# Substitutions in a nanobody against a cupin protein

The target was a bacterial cupin type-2 domain-containing protein.

Target sequence: MFIFHKETTLEDLGNGVTRRILAHDGKMMAVEVNFEQGAIGPMHNHPHEQLTYVLSGEFEFTIGEEKHVVRAGDTLYKRPNIMHGCVCLKPGTLLDTFTPVREDFLKA

Starting nanobody, numbered sequentially rather than by an antibody scheme: QVQLQESGGGLVQAGGSLRLSCTASGRTDSIIIMGWFRQAPGKEREFVATVNRKGDYTDYADSVKGRFTISRDNAKNTVYLQMNSLKPEDTAVYYCAAWAYVKRDRGSAELYWGQGTQVTVSS

Predicted structure:
């Protein structure tokens, strides 16, 4: 399966955050999330296991009790149900990958 | 500093409804996002719902979609959680949460919690 970026839909989540759902099938999903400076990824948790790759920019991430600044090339692992969120310090893009698929992103 | 006060918890039968309220005070102009979390005994605190400042974007945990509705009244600095079709597994302490900028430059934000309100759903 090939998913071409130009054929994906940019969804405006509000407060300086946009999202593109990328490739997803079986047990895996990739999602692009774009942040303006100061935009917040609110603290939340979910049962999905998650890897995040920082494509560009600079973010202060909180994962559980740890808080660190991360930049392009850094990766983050988020266990199922761990509380996590971020603040965008410099405009940038995250690649979020999930297992299983975030079905909630596909229906509403 | 932001203070949050929940109300509306209680005992309700399965299939019933309950409405939670959370009123914010203090530096309320710094609040960007408000939401609800819950914690059952022996379990981790879990996300329930969030709403942005405008009220035009909401997000829900899968376990509550279609049954719970979050809404916001900015004039009253209040967020609501309408809980319908309640199940025994919804039994938990429900916590209001707010994300607020610490500084005017929007370079950092802090998460503020309420004290929690008990919701008990009997079968």
């Amino acid at each position: 399966m090939f998913i071409f970026h130009k054929e994906t839909t940019l969804e405006d989540l509000g407060n300086g955050v946009t999202r593109r759902i990328l490739a997803h099938d079986g047990k895996m999903m990739a999602v692009e999330v774009n942040f303006e400076q100061g935009a917040i990824g609110p603290m939340h948790n979910h049962p999905h296991e998650q890897l995040t790759y920082v494509l560009s920019g600079e973010f202060e991430f909180t994962i559980g009790e740890e808080k660190h600044v991360v930049r392009a090339g850094d990766t983050l692992y988020k266990r199922p149900n761990i509380m996590h969120g971020c603040v965008c310090l410099k405009p940038g893009t995250l690649l979020d990958t999930f297992t299983p698929v975030r079905e909630d992103f596909l229906k509403a | 500093q932001v203070q949050l006060q929940e109300s509306g918890g209680g005992l309700v039968q399965a299939g019933g409804s309950l409405r939670l309220s959370c009123t914010a005070s203090g530096r309320t102009d710094s609040i960007i996002i408000m939401g609800w979390f819950r914690q059952a005994p022996g379990k981790e605190r879990e996300f329930v719902a969030t709403v942005n400042r405008k009220g035009d974007y909401t997000d829900y945990a899968d376990s509550v979609k279609g049954r719970f509705t979050i809404s916001r009244d900015n004039a009253k600095n209040t967020v609501y959680l309408q809980m319908n079709s309640l199940k025994p597994e919804d039994t938990a302490v429900y916590y209001c949460a707010a994300w607020a900028y610490v500084k005017r430059d929007r370079g950092s934000a802090e998460l503020y919690w309420g004290q929690g309100t008990q919701v008990t759903v009997s079968s």

All structures and binding effects were computed from models of the complex, not measured.

## Step 1: Arginine 53 to asparagine, tyrosine 101 to leucine, arginine 106 to tyrosine

For these three substitutions, the predicted binding verdict was unfavorable. In the starting design, which served as the baseline, Tyr101 of CDR3 lay against target Gly38 and Ile40 and hydrogen-bonded to the Gly38 backbone. Binder Arg106 grazed target Gly38 and Val87, while Arg53 of CDR2 had no consistent partner. The variant could not be placed reliably. Leucine cannot make tyrosine's hydrogen bond, a possible cause, though no substitution was isolated.

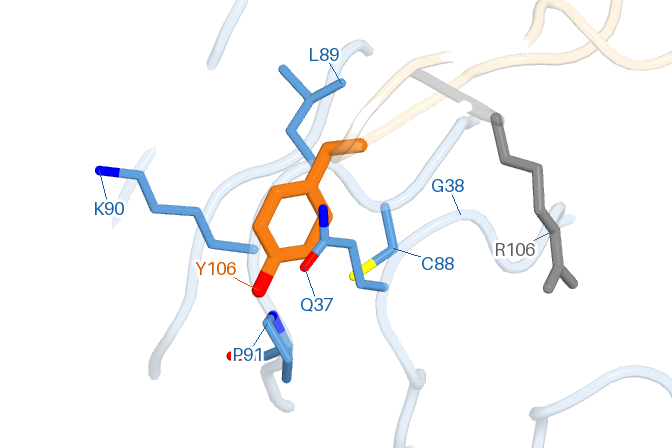
Arginine 106 to tyrosine, overlaid on the baseline pose, with the old side chain gray, the new one orange and target residues, including Gly38 and Leu89, blue. Dashes in these pictures mark polar contacts in a single prediction; some don't hold up in repeat predictions, and the text doesn't count them.

## Step 2: Tryptophan 99 to leucine

The computed binding outlook for leucine at position 99 was likely negative. Trp99 of CDR3 had covered target Ile40, Pro42 and Met43, and with leucine the binding orientation became uncertain. The smaller side chain presumably surrendered contact area without offering anything in return.

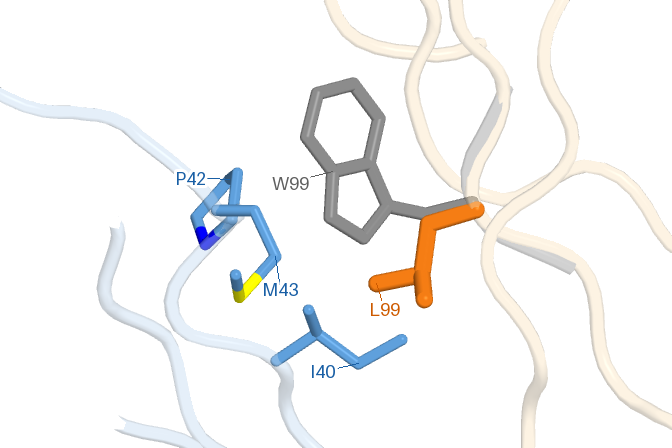
Tryptophan 99 to leucine, overlaid on the baseline pose beside target Ile40, Pro42 and Met43.

## Step 3: Alanine 109 to valine

Predicted affinity following alanine 109 to valine turned out lower. This CDR3 alanine had only brushed target Ile40, Lys67 and Val87, yet valine left no dependable model of the complex. There may have been too little room for a branched side chain.

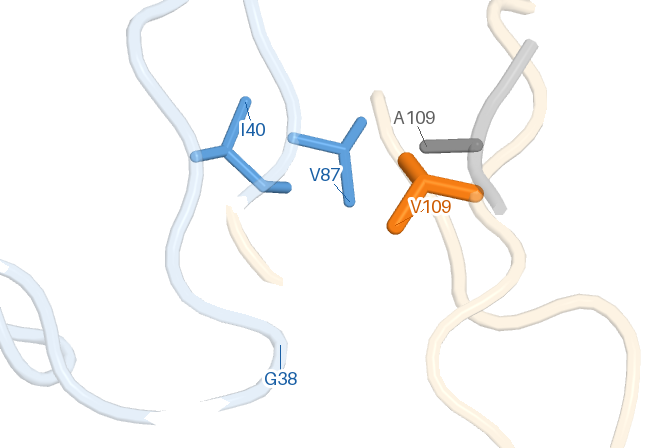
Alanine 109 to valine, with target Gly38, Ile40 and Val87.

## Step 4: Arginine 53 to tryptophan, lysine 54 to glycine, tryptophan 99 to glutamine

Were the binder to take on these substitutions, the expected result would be improved binding, and all three entered the baseline. In CDR2, position 53 remained without a lasting contact, and Gly54 just reached target Asn15. In CDR3, Gln99 gave up target Ile40 but kept Pro42 and Met43, adding a hydrogen bond to the Met43 backbone. Framework Trp113 also settled against target Met83.

Glutamine can rest its methylene groups on a nonpolar patch while its amide pairs with exposed backbone. That plausibly helped, although the gain belonged to the three substitutions together.

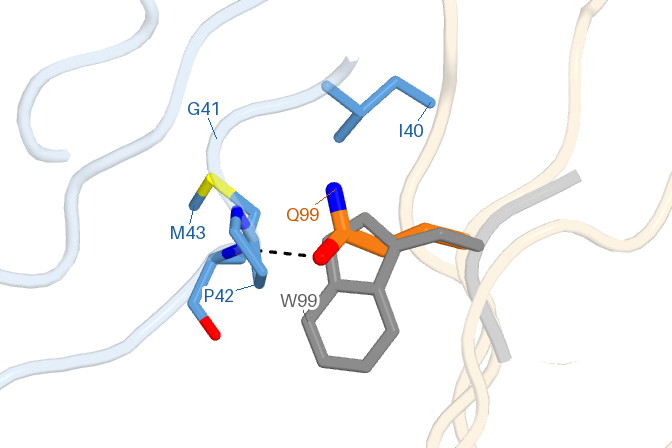
Tryptophan 99 to glutamine, with target Ile40, Gly41, Pro42 and Met43.

## Step 5: Isoleucine 33 to methionine

For methionine at position 33, the modelled binding verdict was unfavorable. In the new baseline, Ile33 of CDR1 touched both target Ile40 and Pro42, whereas methionine retained only Pro42. Its longer, more flexible chain may have fitted this patch less well than a compact, branched one.

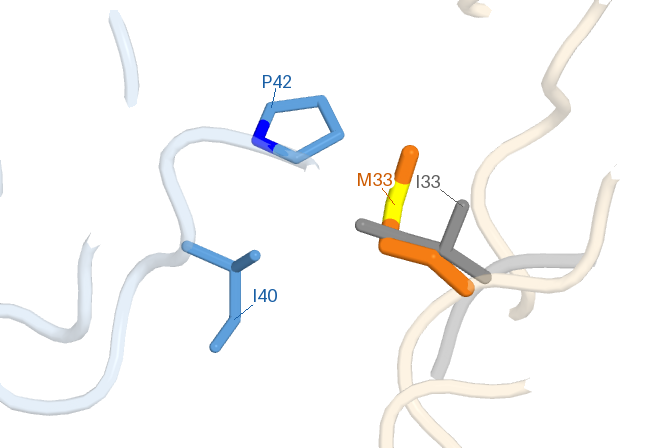
Isoleucine 33 to methionine, with target Ile40 and Pro42.

## Step 6: Tyrosine 57 to arginine, tyrosine 101 to aspartate, glutamate 110 to methionine

The predicted binding outlook for this set was strongly negative. Tyr57 of CDR2 had rested on target Leu13. In CDR3, Tyr101 had engaged target Ile40 and the Gly38 backbone, and Glu110 had formed a salt bridge with target Lys67. No convincing arrangement emerged for the variant. Removing an aromatic ring and a charge pair together was probably costly, but their shares could not be separated.

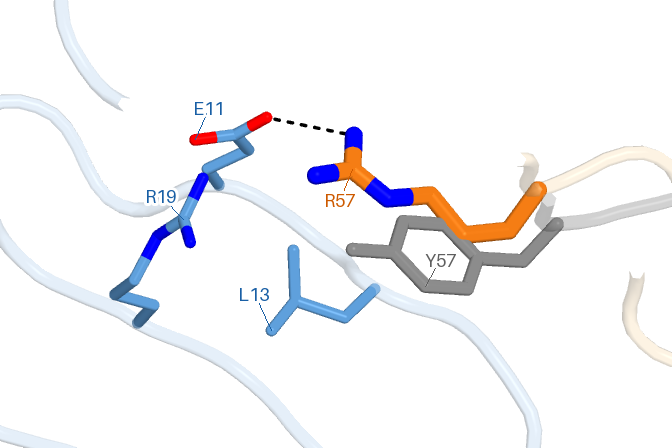
Tyrosine 57 to arginine, with target Glu11, Leu13 and Arg19.

## Step 7: Leucine 111 to asparagine

Computed affinity following leucine 111 to asparagine turned out far lower. Leu111 of CDR3 had nestled against target Met43, and without it the binder's placement was doubtful. Asparagine is similar in size but polar, which suggested that this contact depended on hydrophobic character.

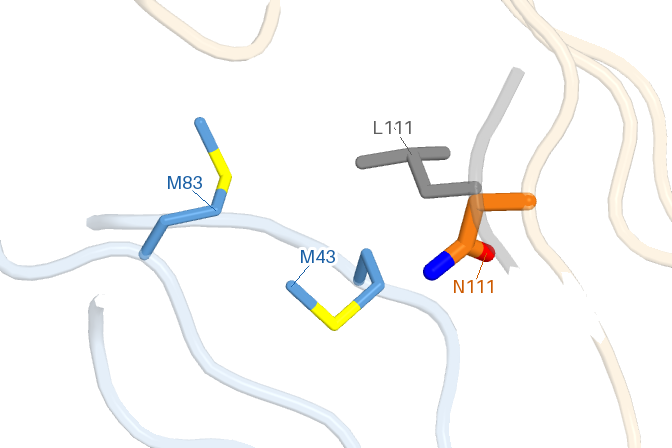
Leucine 111 to asparagine, with target Met43 and Met83.

## Step 8: Glutamine 99 to threonine

With threonine at position 99, the expected result was a large loss of binding. Binder Gln99 had combined packing against target Pro42 and Met43 with a backbone hydrogen bond, and the variant yielded no trustworthy complex. Threonine is also polar, but was probably too short to reach the same partners.

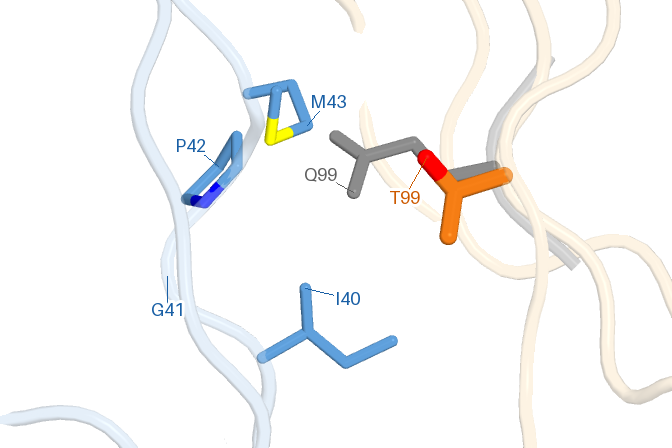
Glutamine 99 to threonine, overlaid on the baseline pose beside target Ile40 through Met43.

## Step 9: Isoleucine 33 to phenylalanine, aspartate 59 to asparagine, glutamate 110 to aspartate

The predicted binding verdict on this combination was strongly unfavorable, and its bound geometry was unresolved. Neutralizing Asp59 of CDR2 might have eased repulsion from nearby target Asp104. However, phenylalanine could have crowded target Ile40 and Pro42, and the shorter acid at binder position 110 could have strained the salt bridge to target Lys67.

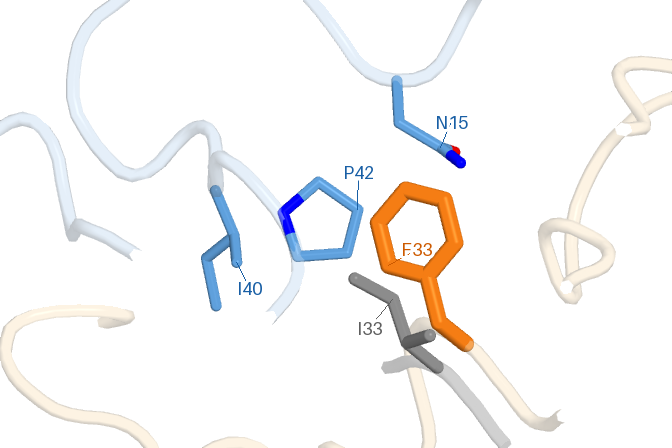
Isoleucine 33 to phenylalanine, with target Asn15, Ile40 and Pro42.

## Step 10: Isoleucine 32 to valine, glycine 54 to glutamate, tyrosine 57 to arginine

The modelled binding outlook for these substitutions was likely neutral, and the baseline stood. Val32 of CDR1 preserved the contact with target Ile40, and binder Glu54, like glycine, only skimmed target Asn15. Binder Arg57 lay along target Leu13 and Gly14 and hydrogen-bonded to the backbones of Asp12 and Leu13.

Elsewhere, binder Asp59 no longer sat close to target Asp104, but binder Asn52 lost its packing against target Asn15. Gains and losses may have cancelled.

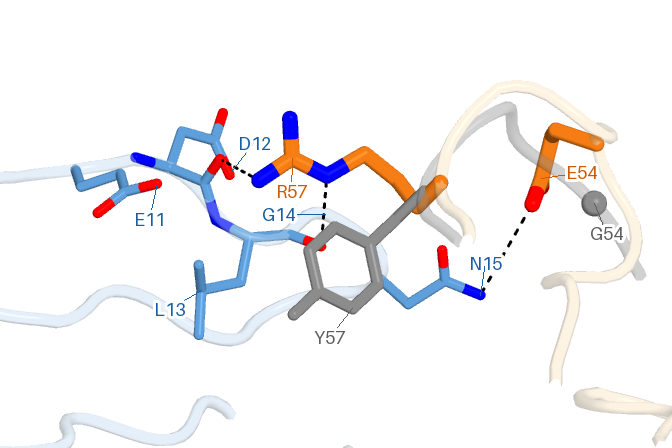
Tyrosine 57 to arginine and glycine 54 to glutamate, with target Glu11 through Asn15.

## Step 11: Serine 108 to methionine

Predicted affinity following serine 108 to methionine came out lower. Ser108 of CDR3 had hydrogen-bonded to target Glu60, while methionine found no regular partner. A hydroxyl suits a carboxylate neighbor, and its removal likely explained the decline.

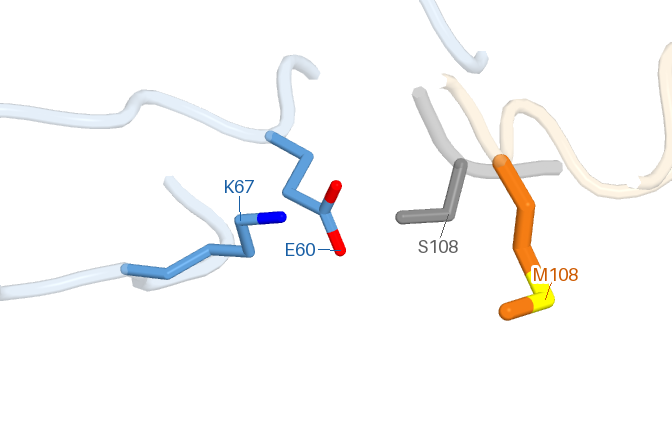
Serine 108 to methionine, with target Glu60 and Lys67.

## Step 12: Aspartate 59 to threonine, glutamine 99 to valine, tyrosine 101 to leucine

Were the binder to adopt all three, a large loss of binding would be expected. The variant had no well-defined position on the target. Threonine removed the negative charge near target Asp104, but valine and leucine could not reproduce the side-chain hydrogen bonds to the target backbone at Met43 and Gly38. Those losses plausibly outweighed any electrostatic relief.

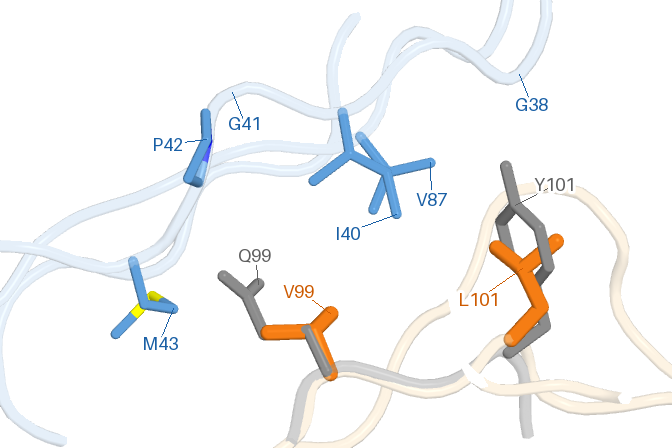
Glutamine 99 to valine and tyrosine 101 to leucine, overlaid on the baseline pose near target Gly38, Ile40, Pro42 and Met43.

## Step 13: Isoleucine 33 to valine

For valine at position 33, the computed binding verdict was neutral, and isoleucine was retained. Valine kept target Pro42, but both it and binder Tyr101 lost touch with target Ile40. Methionine had also lost Ile40 and fared worse, so a compact, branched shape seemed to matter more than that particular contact.

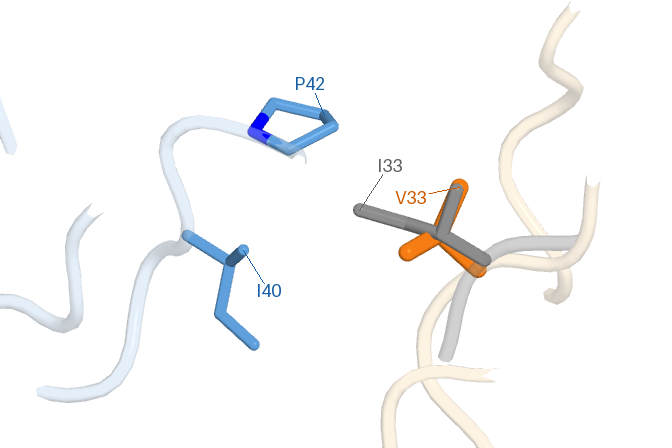
Isoleucine 33 to valine, with target Ile40 and Pro42.

## Step 14: Isoleucine 33 to valine, tyrosine 57 to arginine, arginine 104 to aspartate

The predicted binding outlook for this trio was likely negative. Binder Val33 again touched only target Pro42. Binder Arg57 met target Leu13 without the hydrogen bonds of step 10, and the like-charge pairing of binder Asp59 with target Asp104 disappeared. Position 104 of CDR3 had no persistent contact with either charge. Its reversal may have acted indirectly, but the contacts did not settle the cause.

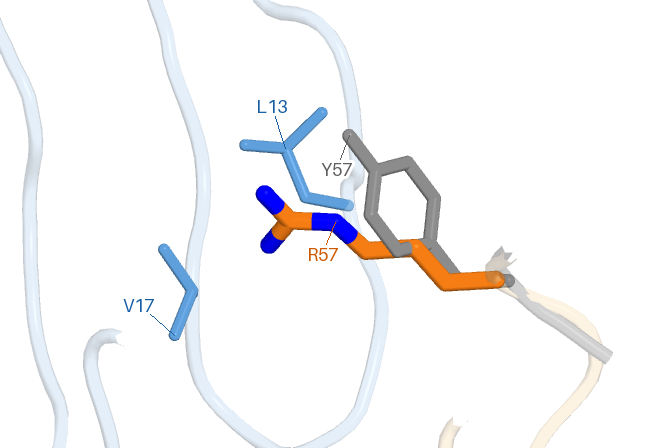
Tyrosine 57 to arginine, with target Leu13 and Val17.

## Step 15: Glycine 107 to arginine

Modelled affinity following glycine 107 to arginine turned out far higher, and the variant became the baseline. Gly107 of CDR3 had scarcely reached target Leu89, whereas arginine packed against it. Framework Lys65 also gained a hydrogen bond to the backbone of target Asp104.

Arginine formed no salt bridge here, so its long aliphatic stem may have helped by covering the leucine. Replacing a flexible glycine could also have steadied the loop.

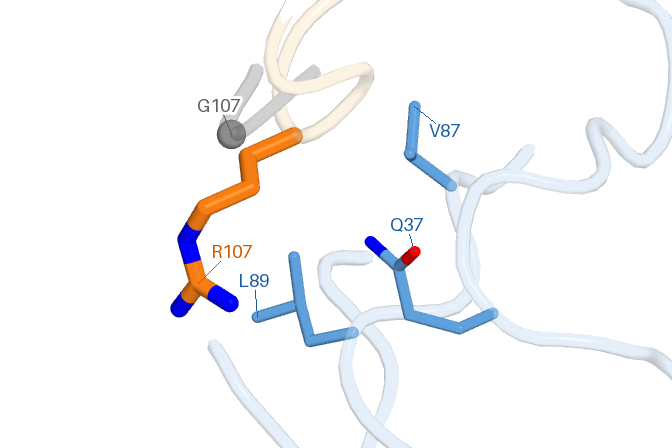
Glycine 107 to arginine, with target Gln37, Val87 and Leu89.

## Step 16: Isoleucine 32 to leucine, isoleucine 33 to phenylalanine, aspartate 105 to tyrosine

With these substitutions, the expected result was much weaker binding. Both CDR1 positions kept their partners on target Ile40 and Pro42, while position 105 of CDR3 lost a faint contact with target Gln37.

Farther away, binder Arg107 left target Leu89, and binder Asn52 lost its hydrogen bond to the target Leu13 backbone. Framework Lys65 exchanged its hydrogen bond to target Asp104 for a salt bridge. Added bulk may have shifted the binder, preserving local contacts at the expense of distant ones.

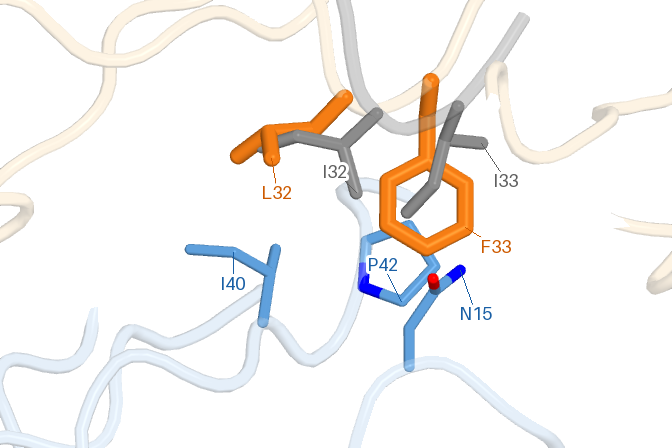
Isoleucine 33 to phenylalanine and isoleucine 32 to leucine, with target Asn15, Ile40 and Pro42.

## Step 17: Aspartate 56 to arginine, lysine 103 to aspartate, leucine 111 to isoleucine

The computed binding verdict on this group was unfavorable. Positions 56 in CDR2 and 103 in CDR3 made no sustained target contact before or after, and binder Ile111 still met target Met43. Altered branching or longer-range charge effects were possible causes, but the contacts offered no explanation.

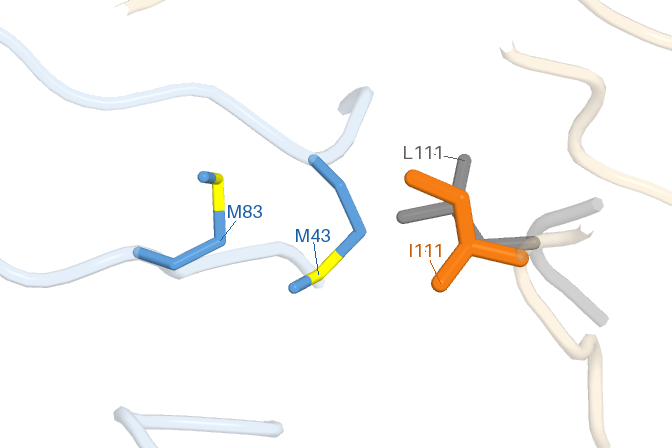
Leucine 111 to isoleucine, with target Met43 and Met83.

## Step 18: Glutamine 99 to valine

The predicted binding outlook for valine at position 99 was strongly negative, and the complex could not be modelled with confidence. Valine lacks both the length and the amide with which glutamine engaged target Pro42 and Met43. This substitution alone thus sufficed for a large loss like that in step 12.

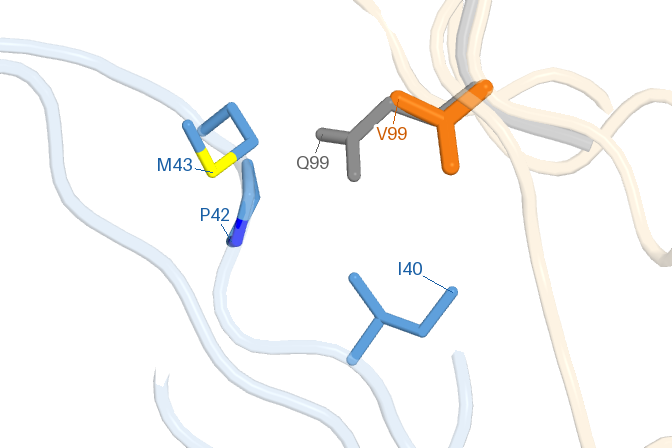
Glutamine 99 to valine, overlaid on the baseline pose beside target Ile40, Pro42 and Met43.

## The resulting design and the target's preferences

The best design arose in step 15 and was predicted to bind far better than the starting nanobody. It carried arginine 53 to tryptophan, lysine 54 to glycine, tryptophan 99 to glutamine and glycine 107 to arginine.

Final sequence: QVQLQESGGGLVQAGGSLRLSCTASGRTDSIIIMGWFRQAPGKEREFVATVNWGGDYTDYADSVKGRFTISRDNAKNTVYLQMNSLKPEDTAVYYCAAQAYVKRDRRSAELYWGQGTQVTVSS

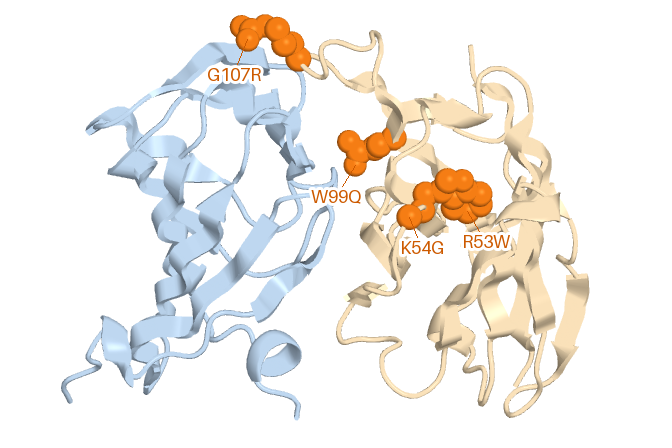
The whole final complex, with the target pale blue, the binder pale orange and side chains that differ from the start as orange spheres.

The predictions favored a binder that covered target Ile40, Pro42 and Met43 while hydrogen-bonding to the nearby backbone. On the binder, that meant compact, branched side chains at 32 and 33, glutamine at 99, tyrosine at 101 and hydrophobic leucine at 111. They also favored a long arginine at 107 against target Leu89 and a small hydrogen-bond donor at 108 near target Glu60. Support for binder Tyr101, and for Glu110 opposite target Lys67, was less direct, since neither was changed alone.

In the confidently predicted final complex, CDR2 held target Leu13 and Asn15 through Asn52 and Tyr57. Framework Phe37, Phe47 and Trp113 together covered target His44 and Met83, framework Arg45 and Phe47 made backbone hydrogen bonds with target Asn45, and framework Glu44 paired with target Arg79. These framework positions were never varied.

The predictions argued against leucine, threonine or valine at binder position 99, methionine at 33 or 108, valine at 109 and asparagine at 111. Phenylalanine at 33 and charge reversals in the loops also warranted caution, although they were tried only in combinations.